The target was a PucR C-terminal helix-turn-helix domain-containing protein from Mycolicibacterium.

Target sequence: MGLIDPEGAAQFATALLGDLTEEQLSTLRSFLTHHGSQLKVSEALGIHRNTVRKRLAAIESKLAGSLDDPQLRVNAWIALQTLPAT

Starting nanobody, numbered sequentially along the chain: QVQLVESGGGLVQAGGSLRLSCAVSGRTSDIKAMGWFRQAPGKEREFVATIRVLLETTLYADSVKGRFTISRDTAKNMVFLQMNSLKIEDTALYYCAVRRKDKRIYAIGPEDYDYWGQGTQVTVSS

Computed backbone of the complex, before any changes:
């Protein structure tokens, strides 16, 4: 993950996050922005913490990994910054 | 129910500009995407531009990037398409559309949009 090649970065982001819905991506971005605090995600998005928990579980299922894993968090954050336009 | 009314179409010379407007009314709180599509004679309706509400991002078809800009006025429930450097091949009926369903970020086809306006004609002459 040294230098960012734009085409390779877009392929990486699509491979990691492309199956997530817009709600899931918005929730994931908020989760990472708030350093894994589900309470802050609930406040920022105006949704109940049970909904946050359910969305994060669905996200983990699609990513086939845990959002407690620091490497997944870093990779997800990088992918979010480089999601392709059409 | 959501209702969409486009305006601003017309005849313009190649290289010119037009600004399309779309008034969105009805139940607007659950809208996930707002966008523009177009249909030229003999062609299928194609994606032009969209605002993805939850992600706060815009997307453009490659054919219009750098020339068209989508924007919205949330307070007035308006969506706009600024079209600059118009080409003859931009001639089409332009539709405003909204999507209420949650979808993947690549859901930019007409089948992914739930409500449509009647369209406004844009004709670009040489």
């Amino acid at each position: 993950m040294g230098l960012i090649d734009p085409e390779g970065a877009a392929q990486f982001a699509t491979a990691l996050l492309g199956d997530l819905t817009e709600e899931q991506l918005s929730t994931l971005r908020s989760f990472l922005t708030h350093h894994g605090s589900q309470l802050k995600v609930s406040e920022a998005l105006g949704i109940h913490r049970n909904t946050v928990r359910k969305r994060l579980a669905a996200i983990e299922s699609k990513l086939a990994g845990s959002l407690d894993d620091p490497q997944l968090r870093v990779n997800a954050w990088i992918a979010l910054q480089t999601l392709p336009a059409t | 129910q959501v209702q969409l009314v486009e305006s601003g179409g017309g005849l313009v010379q190649a290289g010119g500009s037009l600004r399309l407007s779309c008034a969105v009314s009805g139940r607007t709180s659950d809208i996930k995407a707002m966008g523009w599509f177009r249909q030229a004679p003999g062609k299928e309706r194609e994606f032009v531009a969209t605002i993805r509400v939850l992600l706060e991002t815009t997307l453009y078809a490659d054919s219009v990037k750098g020339r068209f800009t989508i924007s919205r006025d949330t307070a007035k429930n308006m969506v706009f398409l600024q079209m600059n450097s118009l080409k003859i091949e931009d001639t089409a009926l332009y539709y405003c559309a909204v999507r209420r369903k949650d979808k993947r970020i690549y859901a930019i086809g007409p089948e992914d949009y739930d409500y449509w306006g009647q369209g406004t004609q844009v004709t670009v002459s040489s």

All structures and changes in binding reported here were computed, not measured.

## Candidate 1: Tyr106Phe + Ile108Arg

Predicted binding by the Tyr106Phe + Ile108Arg variant surpassed that of the starting design. In CDR3, Tyr106 had hydrogen-bonded to the target's Thr14. Phe106 gave up that bond but lay against Thr14, Gly18 and Thr86. Ile108 had no lasting contact, and Arg108 only grazed the target's Ala85 and Thr86. The binder's Ile105 gained contact with Gly18 and Glu22, and a backbone hydrogen bond with Leu20. The loop seemed better seated, though neither mutation could be credited alone. Both were carried into the template, the best design so far.

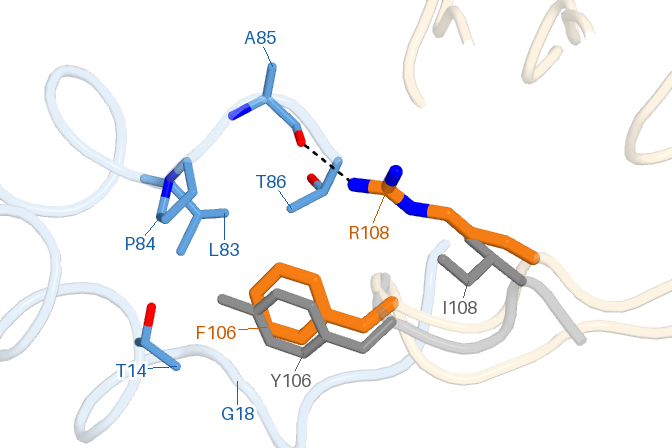
Tyr106Phe + Ile108Arg near target Thr14, Gly18, Ala85 and Thr86, with old side chains gray, new ones orange and target residues blue. These views use one predicted model apiece and draw its polar contacts as dashes; a bond that most other predictions lack is treated as absent in the text.

## Candidate 2: Glu111Gly

Given Glu111Gly, the variant was expected to fall far short of the template in binding. Neither side chain at this CDR3 position held a contact with the target, yet the binder lost the backbone hydrogen bond from Leu55 to Arg29 and the contact of Phe106 with Thr86. Glycine may have loosened the loop, with effects across the interface.

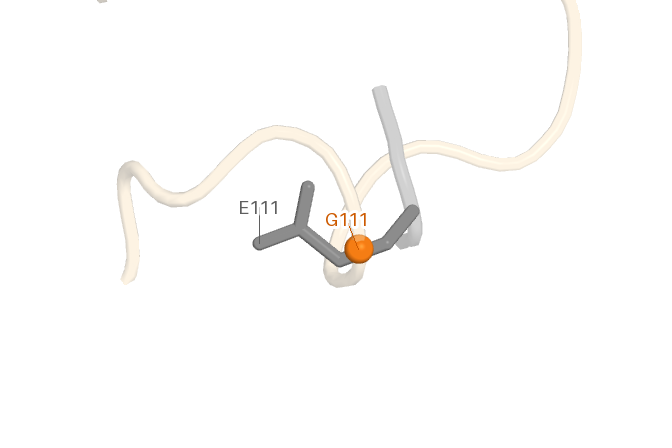
Glu111Gly, with no target residue close enough to be drawn.

## Candidate 3: Thr57Ala + Asp102Ser

The predicted verdict on Thr57Ala + Asp102Ser was strongly detrimental, and the variant could not be reliably placed on the target. Thr57 in CDR2 had only brushed the target's Thr86. Asp102 in CDR3 had nestled against the target's Thr21 and Glu23, hydrogen-bonding to Thr21 and to the backbone of Glu22 and Glu23. Aspartate suits the exposed backbone amides at the start of a helix, which may have outweighed repulsion from those glutamates. Its loss was the likelier cause, but was not tested alone.

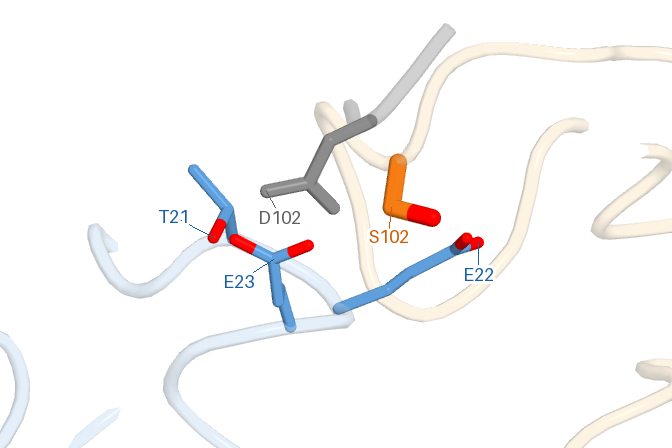
Asp102Ser laid onto the earlier design's pose, by target Thr21, Glu22 and Glu23.

## Candidate 4: Leu54Asn + Ile105Gly

The expected effect of Leu54Asn + Ile105Gly on affinity was severely detrimental. Leu54 in CDR2 had rested on the target's Glu23, its backbone bonded to Ser26. Ile105 had covered the target's Gly18, Glu22, Leu25 and Leu83. The mutations removed hydrophobic surface from both loops at once, and no dependable binding mode emerged.

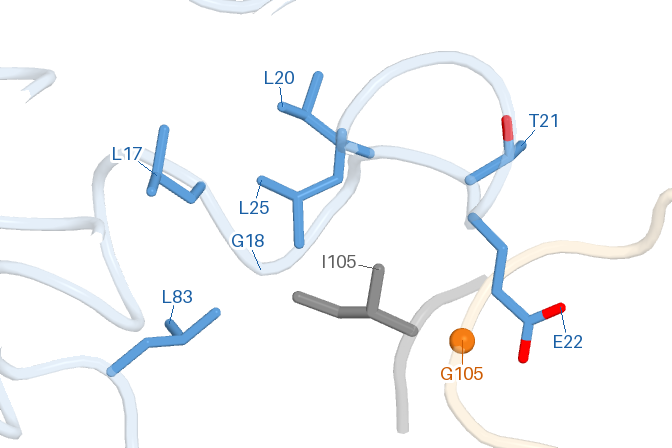
Ile105Gly laid onto the earlier design's pose, among target Gly18, Leu20, Glu22, Leu25 and Leu83.

## Candidate 5: Arg104Gly

Arg104Gly was likely, relative to the template, to be very harmful to binding. Arg104 in CDR3 had formed a salt bridge with Asp19, in a target loop. Glycine removed the charge and added flexibility, either of which could explain why the variant's position on the target became uncertain.

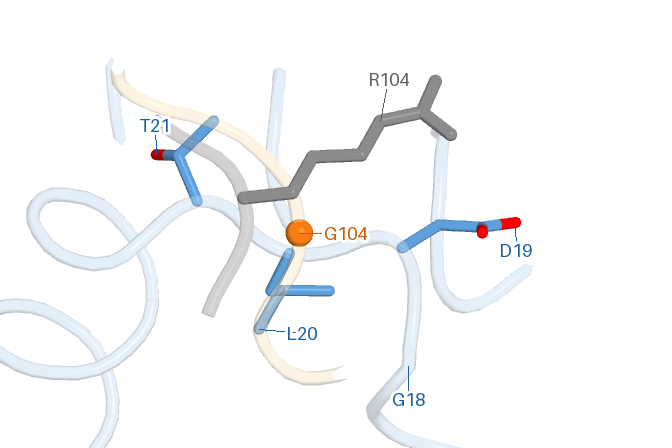
Arg104Gly beside target Gly18, Asp19, Leu20 and Thr21.

## Candidate 6: Ile105Pro

With Ile105Pro in place, the binder was predicted to bind much worse, and no convincing complex was found. Besides covering the patch around the target's Leu25 and Leu83, Ile105 had made a backbone hydrogen bond with Leu20. Proline has no amide hydrogen and a shorter reach, so it probably compromised both roles.

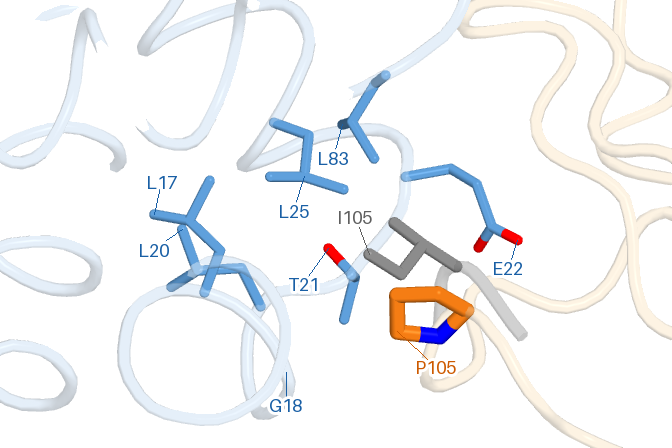
Ile105Pro facing target Gly18, Leu20, Leu25 and Leu83.

## Candidate 7: Thr58Ala

Modelled binding by the Thr58Ala variant exceeded that of the template. Neither residue at this CDR2 position engaged the target consistently, and the binder's Leu59 and Phe106 both lost contact with Thr86. The contacts did not explain the gain. Thr58Ala joined Tyr106Phe + Ile108Arg in the template.

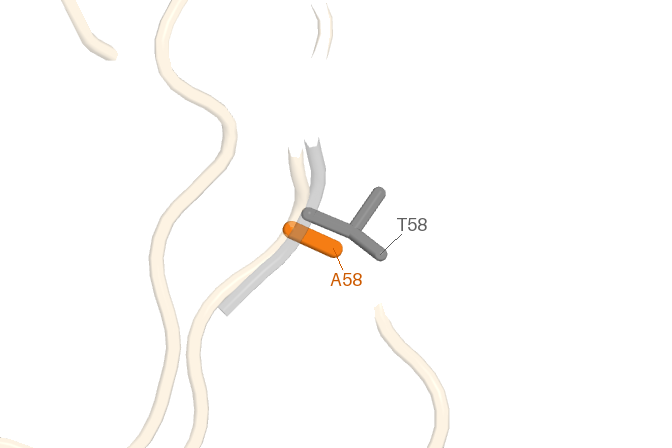
Thr58Ala, with no target residue near enough to be shown.

## Candidate 8: Leu54Asn

Given Leu54Asn alone, the variant was expected to bind far less well than the template. Leu54 had leaned on the target's Glu23, its backbone now bonded to Arg29. Asparagine left no trustworthy pose, even with Ile105 intact. Although similar in size, it is polar, and may have been a poor partner for the aliphatic stem of Glu23.

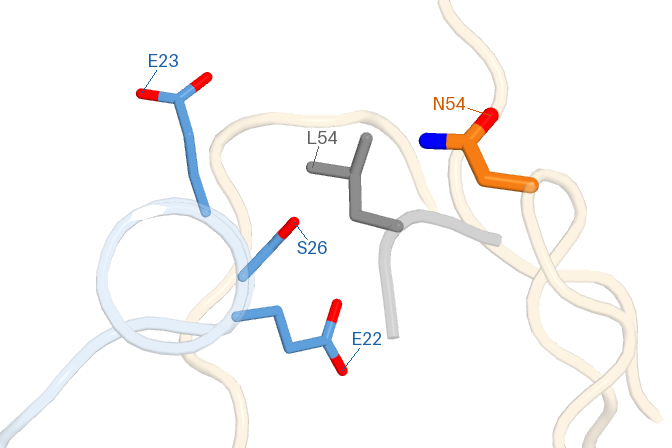
Leu54Asn laid onto the earlier design's pose, near target Glu22, Glu23 and Ser26.

## Candidate 9: Leu54His

Leu54His was judged highly detrimental to predicted binding. Again the variant could not be positioned with confidence. A flat, polar ring apparently could not stand in for leucine against the target's Glu23 and keep the backbone within reach of Arg29.

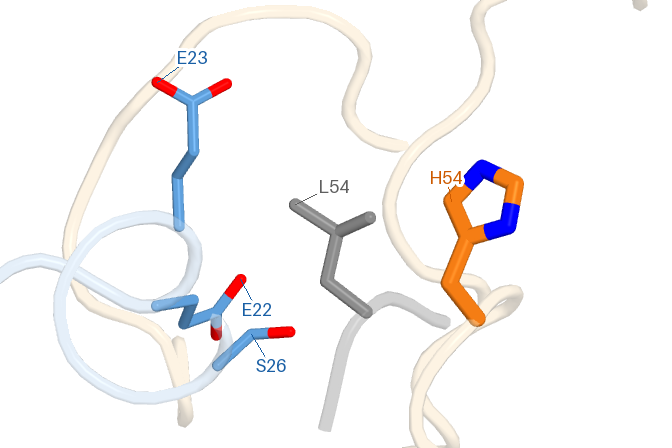
Leu54His laid onto the earlier design's pose, near target Glu22, Glu23 and Ser26.

## Candidate 10: Leu59Ile

Little or no effect on affinity was expected from Leu59Ile. Both side chains at this CDR2 position sat against Ala85, in a loop at the target's C-terminus, so this small hydrophobic contact seemed indifferent to branching. The template kept leucine.

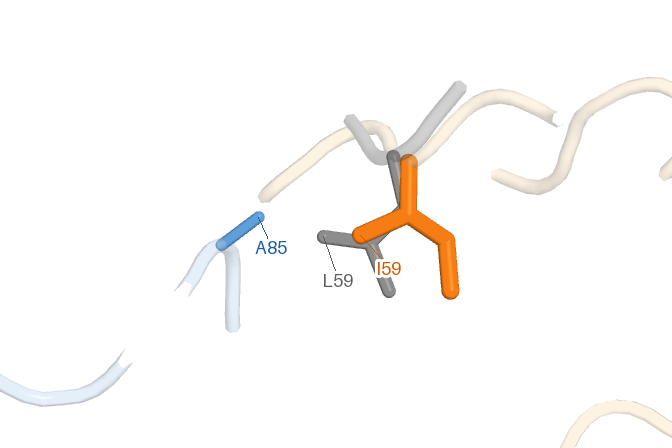
Leu59Ile next to target Ala85.

## Candidate 11: Leu55Ile

Leu55Ile was likely to weaken binding relative to the template. Leu55 in CDR2 had lain along the target helix at Glu22, Leu25 and Ser26, with a backbone hydrogen bond to Arg29. Ile55 kept only Glu22 and Leu25. The binder's Leu54 also lost its bond to Arg29, and Leu59 left Ala85, while Lys65 picked up Thr86. Branching closer to the backbone probably shifted CDR2 on the helix.

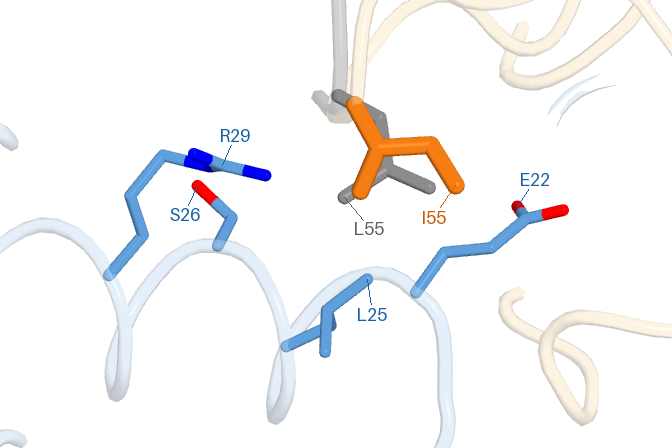
Leu55Ile against target Glu22, Leu25, Ser26 and Arg29.

## Candidate 12: Arg52Gly + Asp102Tyr

With Arg52Gly + Asp102Tyr in place, the binder plausibly bound far worse, and the modelled complex was unreliable. Arg52 in CDR2 had rested against the target's Glu22, and glycine left no side chain to do so. Tyrosine was probably too bulky for the niche Asp102 had occupied by the target's Thr21. Their separate contributions remained unknown.

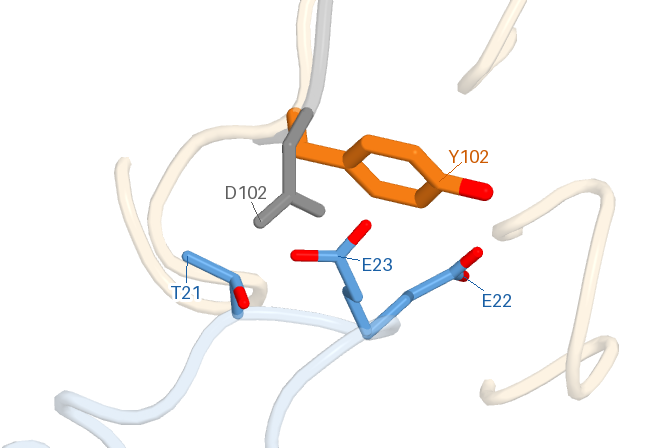
Asp102Tyr by target Thr21, Glu22 and Glu23.

## Candidate 13: Ile105Tyr + Phe106Ser

Computed binding by the Ile105Tyr + Phe106Ser variant trailed far behind that of the template. Tyr105 kept contact with the target's Gly18, Leu25 and Leu83 and added a hydrogen bond to Thr14, but lost Glu22 and the backbone bond with Leu20. Phe106 had covered the target's Thr14, Gly18 and Leu83, whereas Ser106 made no lasting contact. The new hydrogen bond apparently could not make up for these losses.

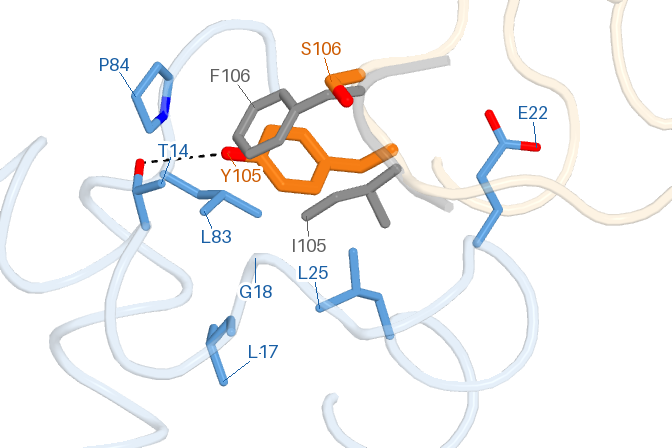
Ile105Tyr + Phe106Ser near target Thr14, Gly18, Leu25 and Leu83.

## Candidate 14: Phe106Asn + Arg108Ile

Given Phe106Asn + Arg108Ile, the variant was expected to fall short of the template in binding. Asn106 left the target's Thr14, Gly18 and Leu83 and only skimmed Thr86. Restoring Ile108 ended a faint contact with the target's Ala85. The binder's Ile105 also lost the Gly18, Leu20 and Glu22 interactions it had gained in candidate 1, suggesting that its seating depended on one or both of these neighbors.

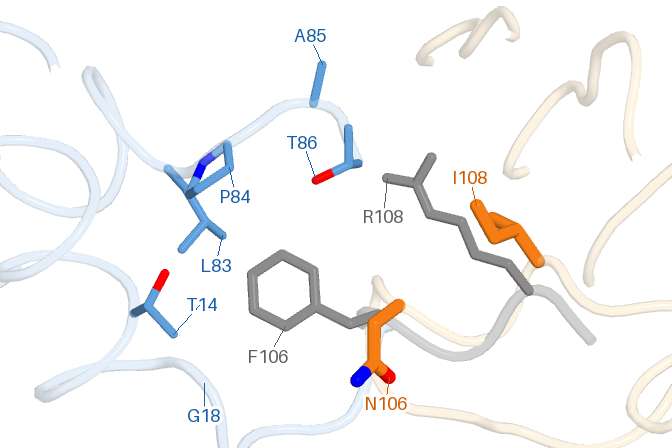
Phe106Asn + Arg108Ile near target Thr14, Gly18, Leu83, Ala85 and Thr86.

## Candidate 15: Lys103Tyr

The prediction for Lys103Tyr was strongly detrimental, with no credible placement on the target. Lys103 in CDR3 had met the target's Glu22 only through a backbone-to-backbone hydrogen bond, so the contacts did not readily explain the loss. The ring may have disturbed the loop, or the positive charge may have mattered near this acidic surface.

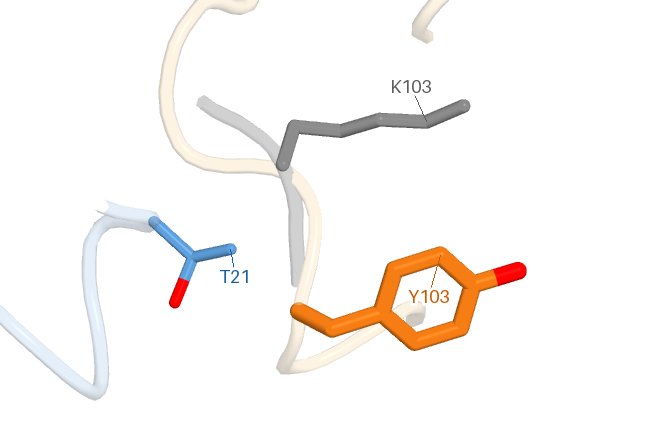
Lys103Tyr laid onto the earlier design's pose, near target Thr21.

## Candidate 16: Ile105Leu

The computed effect of Ile105Leu on affinity was a large loss. Leu105 still reached the target's Leu25 and Leu83, but lost Gly18, Glu22 and the backbone bond with Leu20. The binder's Phe106 also came off Gly18, and Leu59 off Ala85. Since the two residues are isomers, the site seemed to require isoleucine's shape as well as its hydrophobicity.

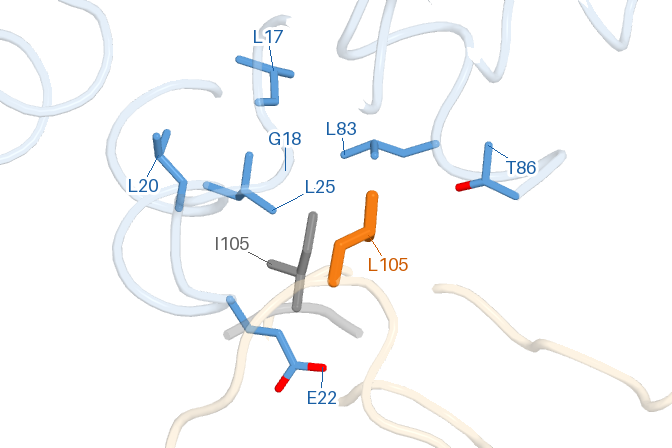
Ile105Leu among target Gly18, Leu20, Glu22, Leu25 and Leu83.

## Candidate 17: Arg99Asn + Asp102Pro

Arg99Asn + Asp102Pro was likely to impair binding severely relative to the template, and the pose was left in doubt. Arg99 in CDR3 had formed a salt bridge with the target's Glu22, which neutral asparagine cannot do. Proline removed the carboxylate that had bonded to the start of the same helix. Either change could have been responsible.

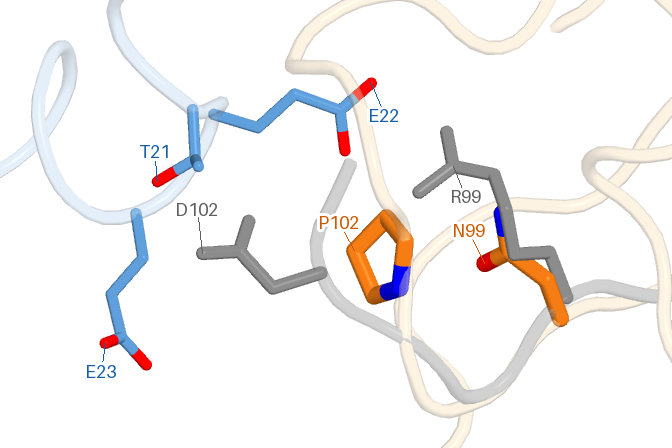
Arg99Asn + Asp102Pro laid onto the earlier design's pose, by target Thr21, Glu22 and Glu23.

## Candidate 18: Leu54Val

With Leu54Val in place, the binder was predicted to bind worse. Val54 still touched the target's Glu23, but both it and the binder's Leu55 lost their backbone bonds to Arg29. A new salt bridge from the binder's Lys32 to Glu23 did not compensate. The setback was milder than with asparagine or histidine, suggesting that aliphatic character helped and leucine's shape helped further.

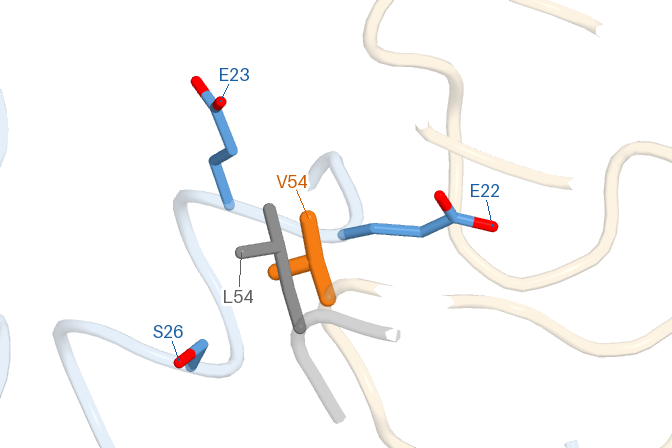
Leu54Val near target Glu22, Glu23 and Ser26.

## Candidate 19: Leu54Tyr + Phe106Leu

Predicted binding by the Leu54Tyr + Phe106Leu variant lagged far behind that of the template. Tyr54 added contact with the target's Glu22 and a hydrogen bond to Glu23, but lost the backbone bond to Arg29. The binder's Leu55 lost its hold on Ser26 and Arg29. Leu106 merely brushed the target's Thr14 and Ala85, giving up Gly18 and Leu83. Both loops seemed to fit less well, and the blame could not be divided.

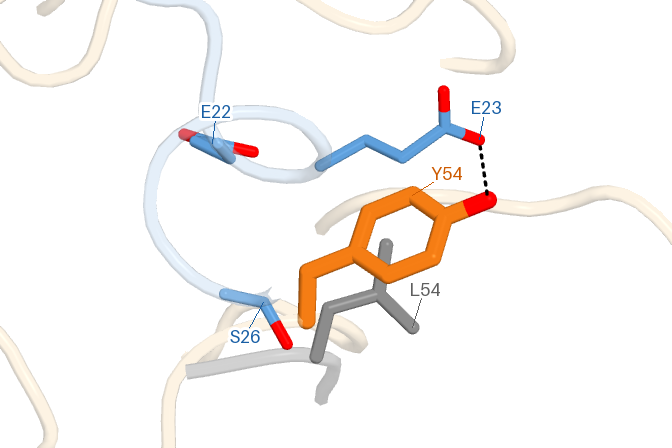
Leu54Tyr near target Glu22, Glu23 and Ser26.

## What the predictions favor

The best design was candidate 7, carrying Thr58Ala + Tyr106Phe + Ile108Arg. It was predicted to bind far better than the starting nanobody, with moderate confidence in its interface.

Final sequence: QVQLVESGGGLVQAGGSLRLSCAVSGRTSDIKAMGWFRQAPGKEREFVATIRVLLETALYADSVKGRFTISRDTAKNMVFLQMNSLKIEDTALYYCAVRRKDKRIFARGPEDYDYWGQGTQVTVSS

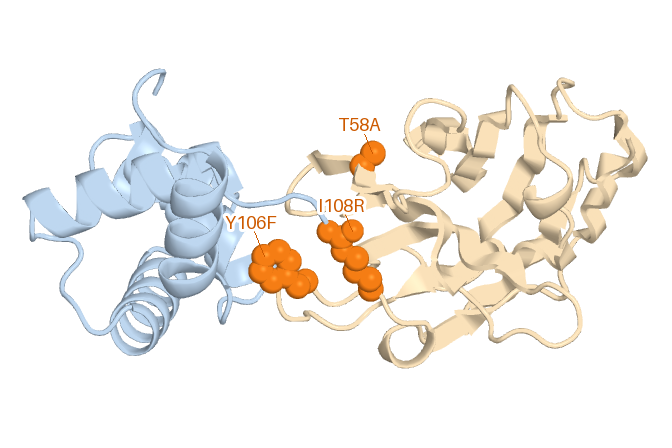
The final complex, with the target pale blue, the binder pale orange and side chains that differ from the start as orange spheres.

The predictions favored a binder that gripped the target helix from Glu22 to Arg29 and covered the adjacent patch at Thr14, Gly18, Leu25 and Leu83. On that patch, CDR3 did best with isoleucine at 105, its backbone bonded to Leu20, and phenylalanine at 106. In CDR2, leucines at 54 and 55 were preferred, probably because they held the backbone against the target's Arg29. Position 59 accepted leucine or isoleucine.

The target's acidic residues were best met by Arg104 at Asp19 and by Arg99 and Arg52 at Glu22, with Asp102 bonding to the start of the helix. Of these, only Arg104 was changed alone. Ala58 and Arg108 belonged to the favored design, although the contacts did not explain the former and the latter was never isolated.

The predictions argued against polar or aromatic residues at 54, glycine at 104 or 111, proline at 105 and tyrosine at 103. Even conservative hydrophobic swaps at 54, 55 and 105 were disfavored, and new polar contacts did not rescue variants that lost the backbone bonds to the target's Leu20 or Arg29.